Tuning a minibinder against phosphoribosylglycinamide formyltransferase

The target is phosphoribosylglycinamide formyltransferase from Haemophilus influenzae.

Target sequence: MKKIAVLISGQGTNLQTIIDACHSGDIPAKIACVISNKADAYGLVRAKQAQIPQAVFLRKNFSNNLEMDDAIGDYLQSLAVDLIVLAGYMKILTPKFTQRFAGKILNIHPSLLPKYAGLNTYQRAIEAGDNEHGTTVHFVNEEVDGGAIVLQAKVPIFPEDSIEEVEARTREQEYQIYPLVIKWFTEGRLRLKDNLAYLDGKALPKSGYANE

Starting binder sequence: QLEEVKKDIKELYKFIKEEAKPSDAKEIKEEIRKILFRLNNSFVKALMEAEDFEKAKKIKKEYKKEADKFDEAQNELRKLV

Structure prediction before any mutation:
């Protein structure tokens, strides 16, 4: 059985979805730990309620980001973690960390990458007059939001929509697609090769499996 | 469940095109959100059960058809408002 670690900074709503999917058997994996870089992250409460080991790594306890990431990496290695799942983890991983765990880090980003890398994606999409927005699950490399795309989900933007309305639609899609991608990985069906995602030995399009 | 979603998309399209008024926009947006969730949930569940790439490809093709019809309903709302 594959072991996953989930990294969070806040509410942990994607974490909860992953916990539920592992519990139901939809994801054939064990969550070996939940890691937070914030002591007050509600996702730690979710981990505790699910009886999942949790660890807190505070930036202030390390001389720099590299030492912090090295400590996290050593902890993950001690647990024999097969997959690192970023689920609202708001710290940029160092290049050394991403290289150490190459092909074993997934992230979910609330945009239709490559559009709107970085912050404030809902506001940026609305202000641009876009008719759609979405979310992307991708492998993590040294570029912010730049790794191989696995799967995207699209949501509509309508005239007079608030940020909150677009966000709600988008988060509902995240809760569905992230467990699916994690399932594919833990079943050995999803792999990163030559900066492209492969499902069952077939290269996915650059925009991922179901870009519509 | 997909058959129920298909029916709801069809009925929503007709309602927006033939009966809806701009004052209905908020309620229509909420129905679109619910249908979006149900359509995608159906799709994801089918993909979770698909054992290989070829089965997943067939599922994607079927859901693409319904997604396109749903996009048409969404566009009718944009015309209304």
């Amino acid at each position: 059985m594959k072991k996953i670690a989930v990294l969070i900074s806040g509410q942990g709503t994607n974490l909860q979805t992953i916990i539920d999917a592992c519990h139901s058997g939809d994801i054939p994996a064990k969550i070996a730990c939940v890691i937070s870089n914030k002591a007050d992250a509600y996702g730690l409460v979710r981990a505790k309620q699910a009886q999942i080991p949790q660890a807190v790594f505070l930036r202030k306890n390390f001389s720099n980001n590299l030492e912090m990431d090295d400590a996290i990496g050593d902890y993950l290695q001690s647990l024999a973690v097969d997959l690192i799942v970023l689920a609202g983890y708001m710290k940029i991983l160092t290049p050394k960390f991403t290289q150490r765990f190459a092909g074993k880090i997934l992230n979910i980003h609330p945009s239709l990458l490559p559009k709107y890398a970085g912050l404030n994606t809902y506001q940026r999409a609305i202000e641009a007059g876009d008719n759609e927005h979405g979310t992307t699950v991708h492998f993590v490399n040294e570029e912010v939001d730049g790794g191989a795309i696995v799967l995207q989900a699209k949501v509509p933007i309508f005239p007079e929509d608030s940020i909150e309305e677009v966000e709600a639609r988008t988060r509902e899609q995240e809760y569905q697609i992230y467990p699916l991608v994690i399932k594919w990985f833990t079943e050995g069906r999803l792999r990163l090769k030559d900066n492209l995602a492969y499902l069952d030995g077939k290269a996915l399009p650059k925009s991922g499996y179901a870009n519509e | 469940q997909l058959e129920e979603v298909k029916k709801d998309i069809k009925e929503l399209y007709k309602f927006i095109k033939e009966e809806a008024k701009p004052s209905d926009a908020k309620e229509i947006k909420e129905e679109i959100r619910k249908i979006l969730f149900r359509l995608n949930n159906s799709f994801v569940k089918a993909l979770m059960e698909a054992e290989d790439f070829e089965k997943a490809k067939k599922i994607k093709k079927e859901y693409k058809k319904e997604a396109d019809k749903f996009d048409e309903a969404q566009n009718e709302l944009r015309k209304l408002v």

Every structure and binding outcome here comes from computation, not from experiment.

1. What does Leu77Tyr do in the binder's third helix? The mutant ranks higher than the starting design. Leucine rests against target Phe158, and tyrosine keeps that contact while adding a hydrogen bond to target Glu160. A ring with a polar tip probably suits this mix of aromatic and acidic neighbours. Binder Lys29 also gains salt bridges to target Glu160 and Glu165. This mutant becomes the reference, the best design so far, on which new changes are made and judged.

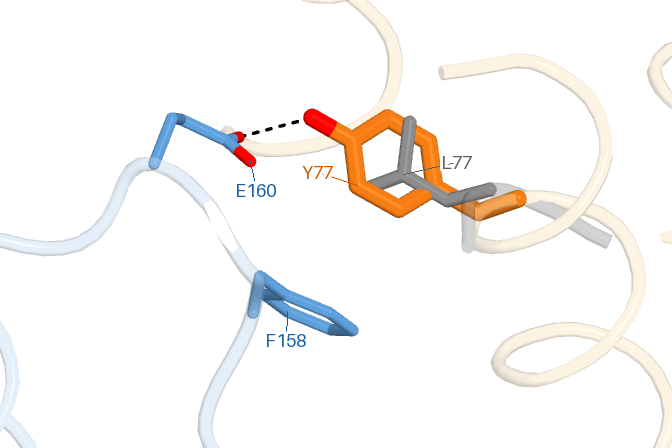
Leu77Tyr with target Phe158 and Glu160, showing the old side chain in gray, the new one in orange and target residues in blue. Throughout, dashed lines are the polar contacts of just the one model drawn; the description keeps to bonds found in a majority of the models.

2. How do Ile32Leu, Arg33Glu and Asn40Ala fare in the second helix? They are predicted to be tolerated, with no real gain, so the reference stays. Leucine meets target Phe158 as isoleucine does. Reversing the charge at position 33 trades a salt bridge with target Glu172 for one with Arg169, but puts an acid near target Glu165. Alanine gives up the hydrogen bond to target Gln173.

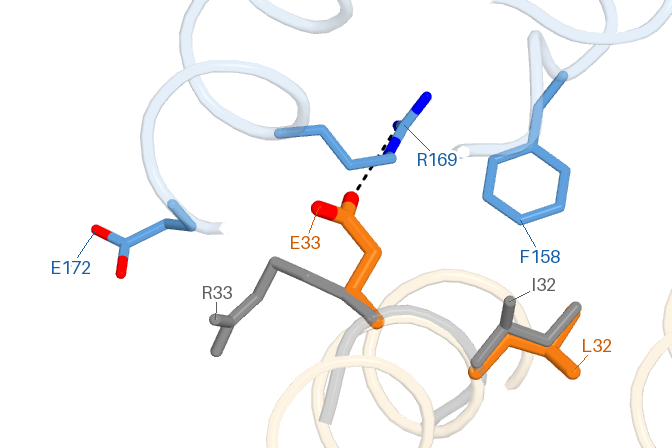
Arg33Glu and Ile32Leu with target Phe158, Arg169 and Glu172.

3. What if Ile32Leu and Arg33Glu come with Ala50Gly instead? This mutant underperforms in silico and is dropped. Binder Leu32 again meets target Phe158, and Glu33 pairs with target Arg169. In the binder's loop, glycine preserves the backbone hydrogen bond to target Arg189. It may make that loop too flexible, but the contacts offer no clear explanation.

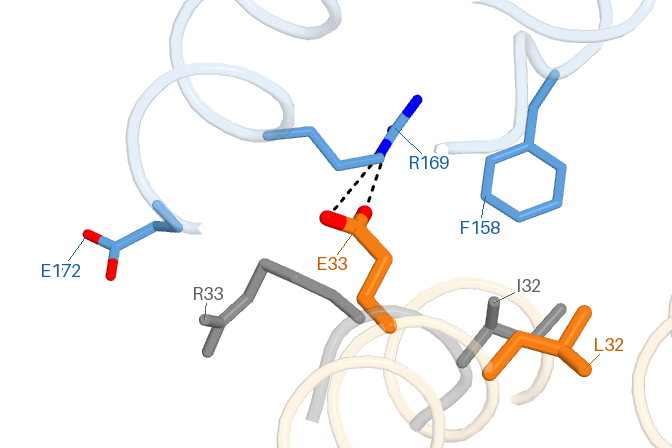
Arg33Glu and Ile32Leu beside target Phe158, Arg169 and Glu172.

4. What follows from Leu36Asp, Phe37His and Lys60Ile? The set is predicted to be severely damaging, and none of it is kept. In the second helix, Leu36 lies against target Val155 and Arg169, and Phe37 against target Gln176, whereas their replacements only graze the surface. In the third helix, isoleucine still touches target Tyr209 but loses lysine's hydrogen bond to its backbone. A short, charged aspartate is plausibly a poor neighbour for valine, though any of the changes could contribute.

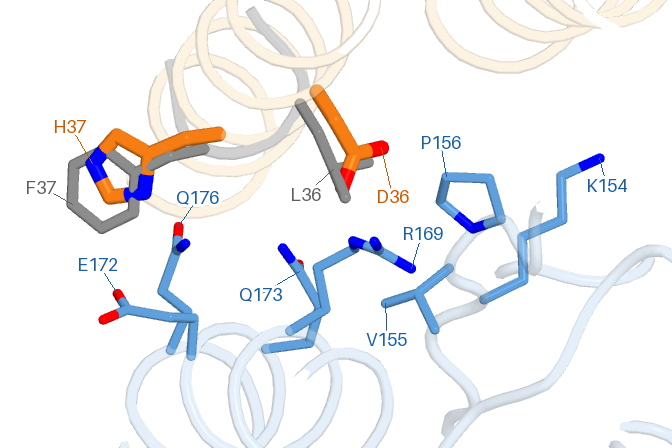
Leu36Asp and Phe37His with target residues including Val155, Arg169 and Gln176.

5. Where do Leu36His, Asn40Ala and Lys69Arg leave the design? It ranks lower, and the reference stands. Histidine keeps leucine's contact with target Val155 and adds hydrogen bonds to target Gln173 and the Lys154 backbone. However, alanine loses its predecessor's bond to Gln173, and binder Lys60 slips off target Ala210 and Glu212. Position 69 has no lasting target contact either way. Which change causes the decline is unclear.

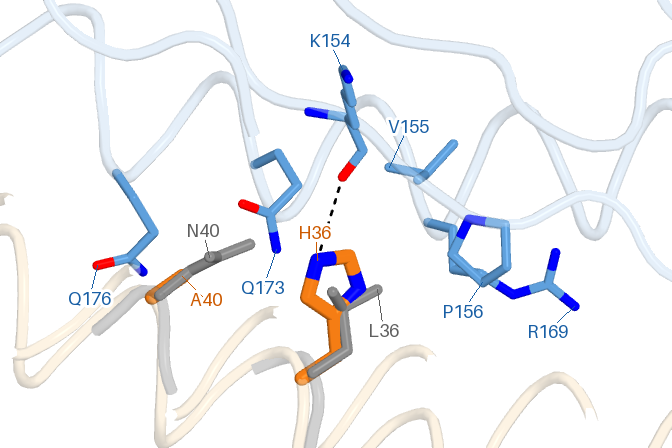
Leu36His and Asn40Ala with target residues including Lys154, Val155 and Gln173.

6. And Leu36His alongside Glu51Lys and Lys57Glu? This combination outperforms the reference in silico and replaces it. Histidine again hydrogen-bonds to the backbone of target Lys154, and nestles against Val155, Pro156 and Gln173. In the third helix, Glu57 retains the backbone hydrogen bond to target Tyr209 and adds close contact and further hydrogen bonding with it. Loop position 51 stays at the fringe, near target Arg189. Positions 36 and 57 are the likelier contributors, but neither is tested alone.

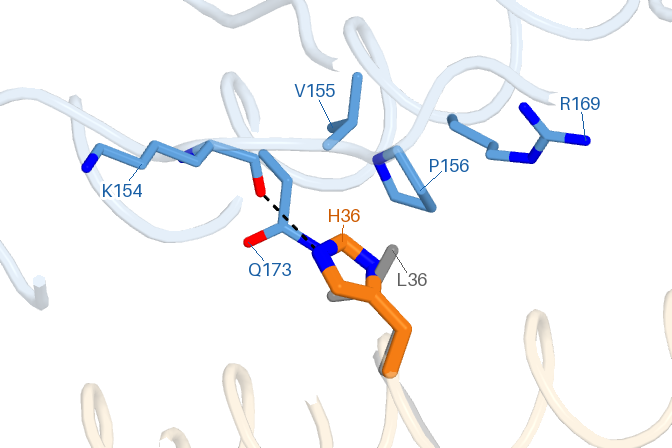
Leu36His with target Lys154, Val155, Pro156, Arg169 and Gln173.

7. Do Met48Glu, Asp71Arg and Tyr77Met shift the ranking? The mutant ranks about level and is not adopted. Late in the second helix, Met48 touches target Pro179, Leu180 and Lys183; glutamate keeps only Lys183 and sits near the like-charged target Asp26. Binder Arg71 gains a salt bridge to target Glu212 but approaches the positive Lys154. Methionine at 77 still covers target Phe158. Gains and losses may cancel.

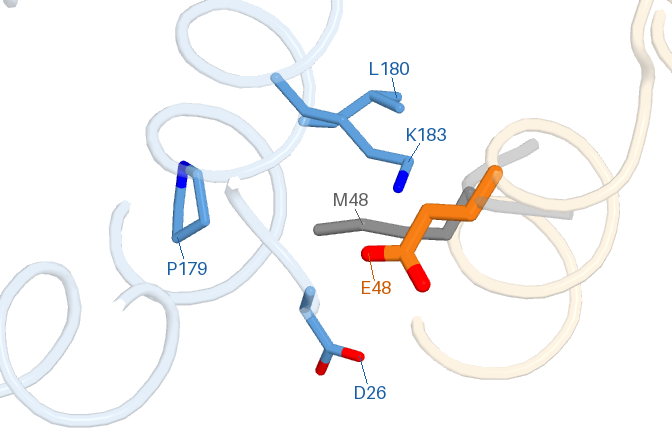
Met48Glu with target Asp26, Pro179, Leu180 and Lys183.

8. What comes of Arg33Glu, Lys51Glu and Gln74Met? Together they are expected to help slightly, and the mutant becomes the reference. Position 33 exchanges its salt bridge to target Glu172 for one to Arg169 and also leans on target Phe158. In the third helix, methionine reaches target Pro156 as well as Phe158, a nonpolar patch that should suit it. Position 51 returns to its starting residue, still peripheral. Since earlier mutants with Arg33Glu bring no gain, the charge reversal cannot simply take the credit.

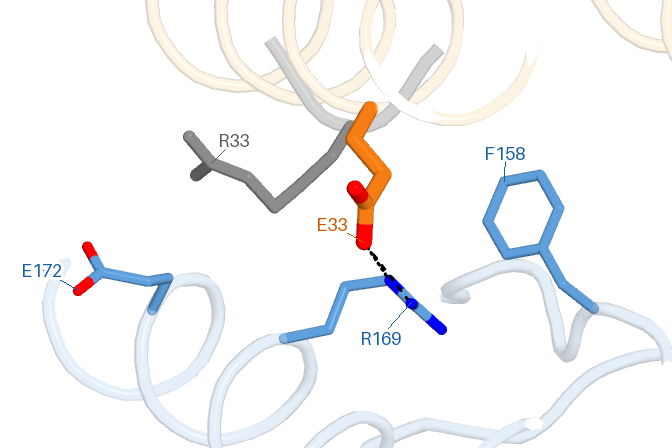
Arg33Glu with target Phe158, Arg169 and Glu172.

9. How does the design respond to Lys29Met, Asp52Trp and Lys64His? It ranks far lower, so the changes are discarded. In the second helix, methionine keeps Lys29's contact with target Phe158 but forfeits its salt bridges to Asp161 and Glu165. The loop tryptophan hardly engages the target, while His64 gains a hydrogen bond to the backbone of target Ala210. Binder Phe53 and Ala56 also stop pressing against target Tyr209, so the cost may be spread across the interface.

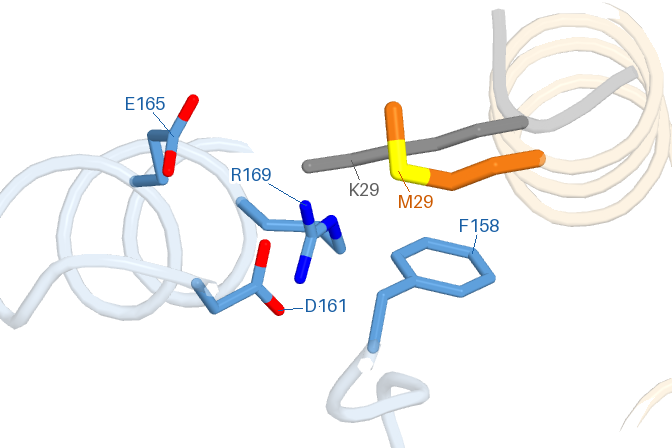
Lys29Met with target Phe158, Asp161, Glu165 and Arg169.

10. What about Met48Lys, Met74Gln and Tyr77Phe? These are predicted to be tolerated, leaving the reference in place. Lysine trades methionine's contacts with target Leu180 and Lys183 for a salt bridge to Asp26. Glutamine only brushes target Pro156 and Phe158, while phenylalanine maintains the ring contact with Phe158. In this setting, neither Met74 nor the hydroxyl of binder Tyr77 appears essential.

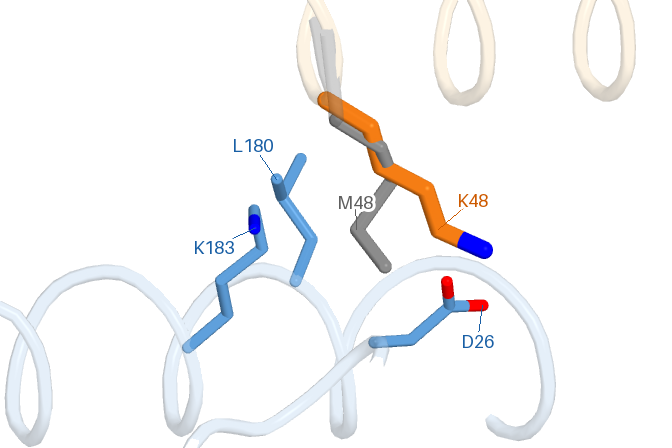
Met48Lys with target Asp26, Leu180 and Lys183.

11. What is the effect of Phe37His, Glu51Asp and Lys60Arg? The ranking hardly moves, and the reference is retained. Histidine loosens the contact with target Glu172, aspartate remains marginal near target Arg189, and arginine lies against target Tyr209 as lysine does. This suggests that Phe37His alone does not account for the large drop in mutant 4.

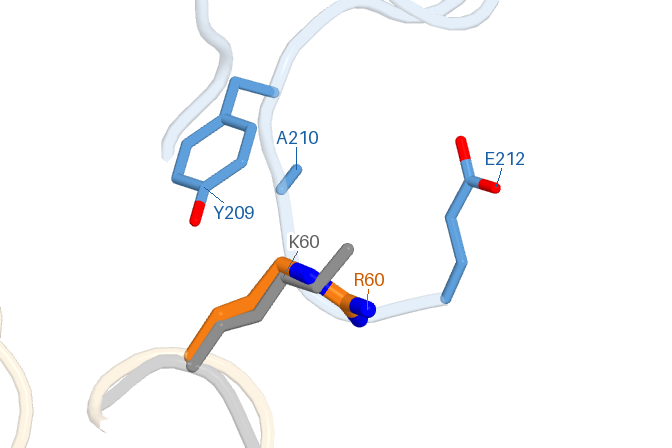
Lys60Arg with target Tyr209, Ala210 and Glu212.

12. How do Lys29Tyr, Ala56Tyr and Lys60Val compare with the reference? They are expected to hurt and are left behind. Tyr29 replaces lysine's salt bridges with hydrogen bonds to target Asp161 and Arg169. In the third helix, Tyr56 reaches target Trp184, Leu199 and Leu204 but loses alanine's contact and backbone hydrogen bond with Tyr209, which binder Val60 still touches. The bulky ring at 56 may disturb how the helix sits, despite its new contacts.

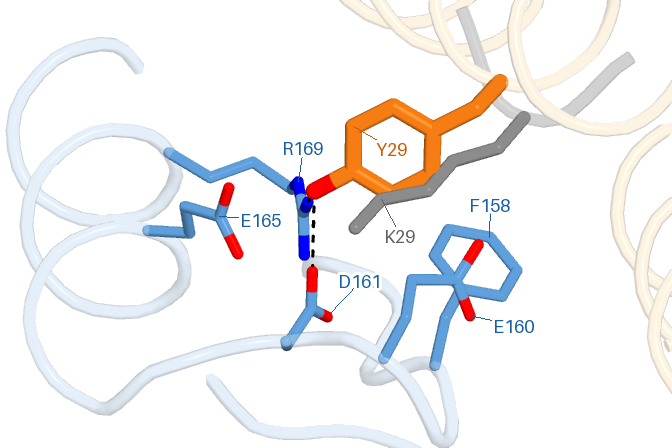
Lys29Tyr with target Phe158, Glu160, Asp161, Glu165 and Arg169.

13. What happens with Lys29Met, Ala50Glu and Phe53Ser? The mutant underperforms in silico by a wide margin and is set aside. Early in the third helix, Phe53 spans target Leu199, Asp200, Lys202 and Tyr209, whereas serine reaches only Asp200. Position 50 loses its backbone hydrogen bond to target Arg189, and position 29 again loses its salt bridges. Removing the ring is a plausible cause, though it is not isolated.

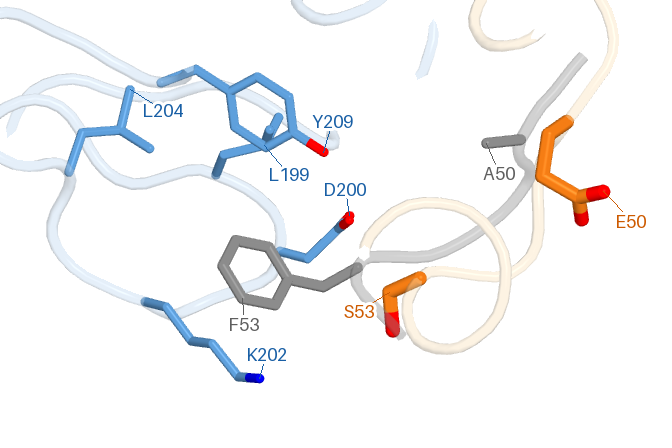
Phe53Ser and Ala50Glu with target Leu199, Asp200, Lys202, Leu204 and Tyr209.

14. Where does a mutant with Lys29Val, Phe37Tyr and Val44Thr land? It ranks alongside the reference, which stays. All three second-helix positions keep their close neighbours on the target: Phe158 for valine, Glu172 for tyrosine, and Gln176 and Leu180 for threonine. The salt bridges of binder Lys29 vanish here too, so their loss alone is unlikely to explain mutants 9 and 13.

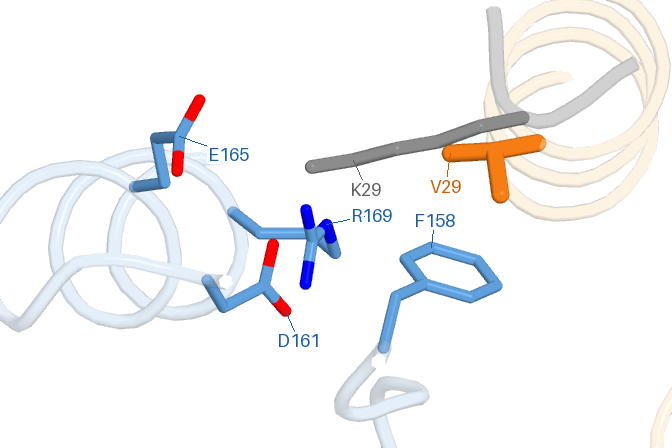
Lys29Val with target Phe158, Asp161, Glu165 and Arg169.

15. What does Asn40Ala do by itself? It is predicted to be neutral and is not carried forward. Alanine loses the hydrogen bond and most of the contact with target Gln173, so that bond seems dispensable. Because this reference already has His36, pairing it with Ala40 does not readily explain mutant 5 either.

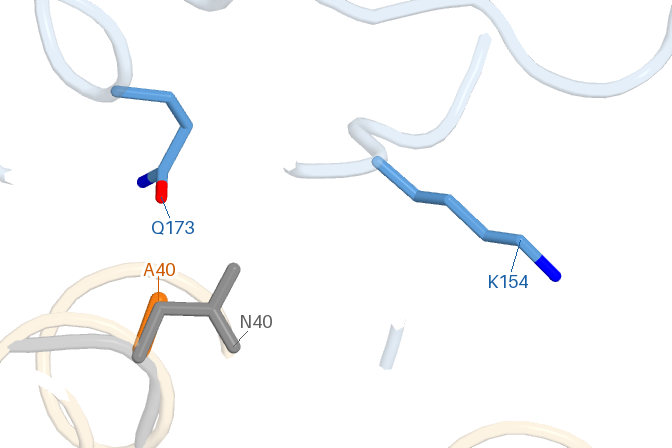
Asn40Ala with target Lys154 and Gln173.

16. How do Leu47Arg, Met48Lys and Phe53Lys perform? They are expected to hurt badly, and the reference holds. In the second helix, arginine keeps leucine's contacts with target Leu180 and Tyr209 and adds Leu151 and Trp184, but brings a charge into largely nonpolar surroundings. Lys53 holds on to target Asp200 while losing Leu199, Lys202 and Tyr209. Lys48 pairs with target Asp26, as in the tolerated mutant 10, so suspicion falls on positions 47 and 53.

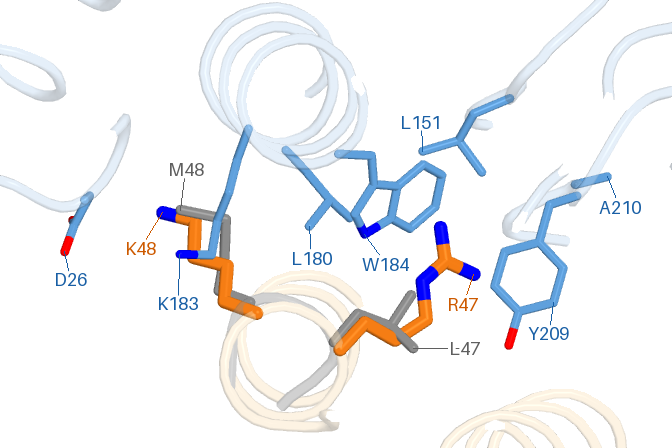
Leu47Arg and Met48Lys with target residues including Asp26, Leu180, Trp184 and Tyr209.

17. What about Ala56Leu alone? The mutant performs on a par with the reference in silico and is not kept. Leucine preserves the contact and backbone hydrogen bond with target Tyr209, unlike tyrosine at this position. It also reaches target Leu199, but binder Phe53 loses that same contact, which may offset any gain.

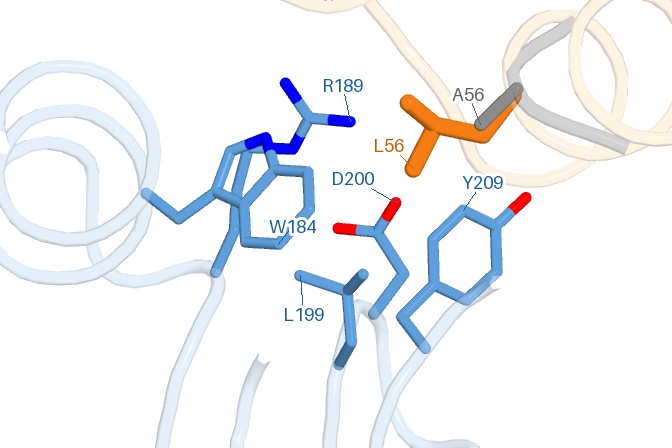
Ala56Leu with target Trp184, Arg189, Leu199, Asp200 and Tyr209.

18. How does Glu49Lys fare at the end of the second helix? It is predicted to be tolerated, and the reference is unchanged. Neither side chain makes lasting contact with the target, which probably explains why reversing the charge matters so little.

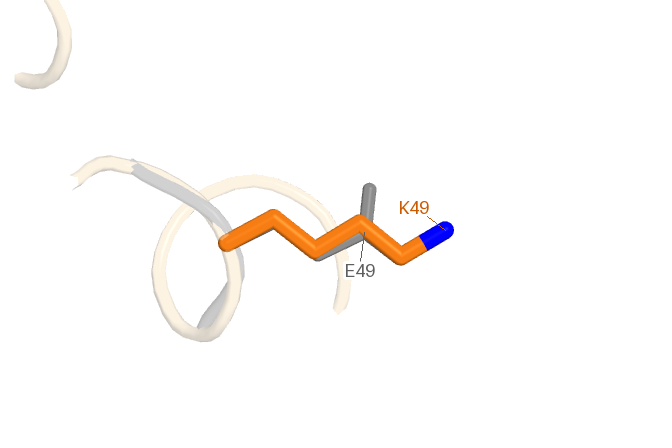
Glu49Lys, with no target residue near enough to be drawn.

The best design overall is mutant 8, which ranks far higher than the start and has a confidently predicted interface. It carries Arg33Glu, Leu36His, Lys57Glu, Gln74Met and Leu77Tyr.

Final binder sequence: QLEEVKKDIKELYKFIKEEAKPSDAKEIKEEIEKIHFRLNNSFVKALMEAEDFEKAEKIKKEYKKEADKFDEAMNEYRKLV

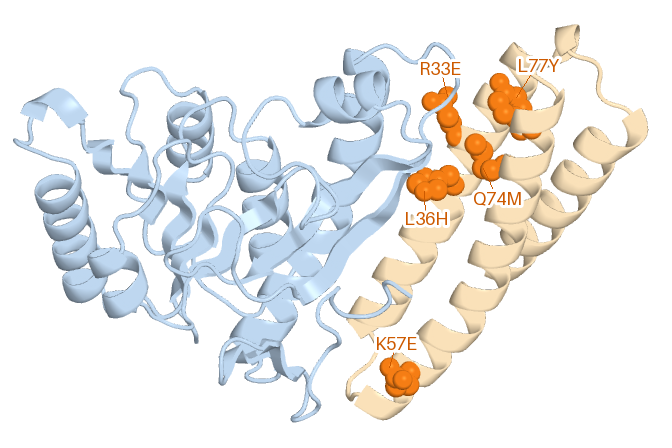
The whole final complex, with the target in pale blue, the binder in pale orange and side chains that differ from the start as orange spheres.

So what does this target want from a binder? Around target Phe158, the predictions favor nonpolar cover from binder positions 32, 74 and 77. Tyrosine at 77 is the only change predicted to be advantageous on its own, although phenylalanine and methionine are tolerated in later combinations. Nearby, the favored combination has an acid at 33 facing target Arg169 and a histidine at 36, which both touches target Val155 and hydrogen-bonds to the neighbouring backbone.

Around target Leu180, Leu199 and Tyr209, the predictions favor a hydrophobic residue at binder position 47, an aromatic ring at 53, alanine or leucine at 56, and glutamate at 57. Positions 37, 40, 48, 49 and 51 look more forgiving. The changes to avoid, all inferred from mutants with several changes, are aspartate at 36, a charge at 47, a small polar or charged residue at 53, and a bulky ring at 56. Methionine at 29 and replacements for Ala50 also appear only in mutants that rank lower.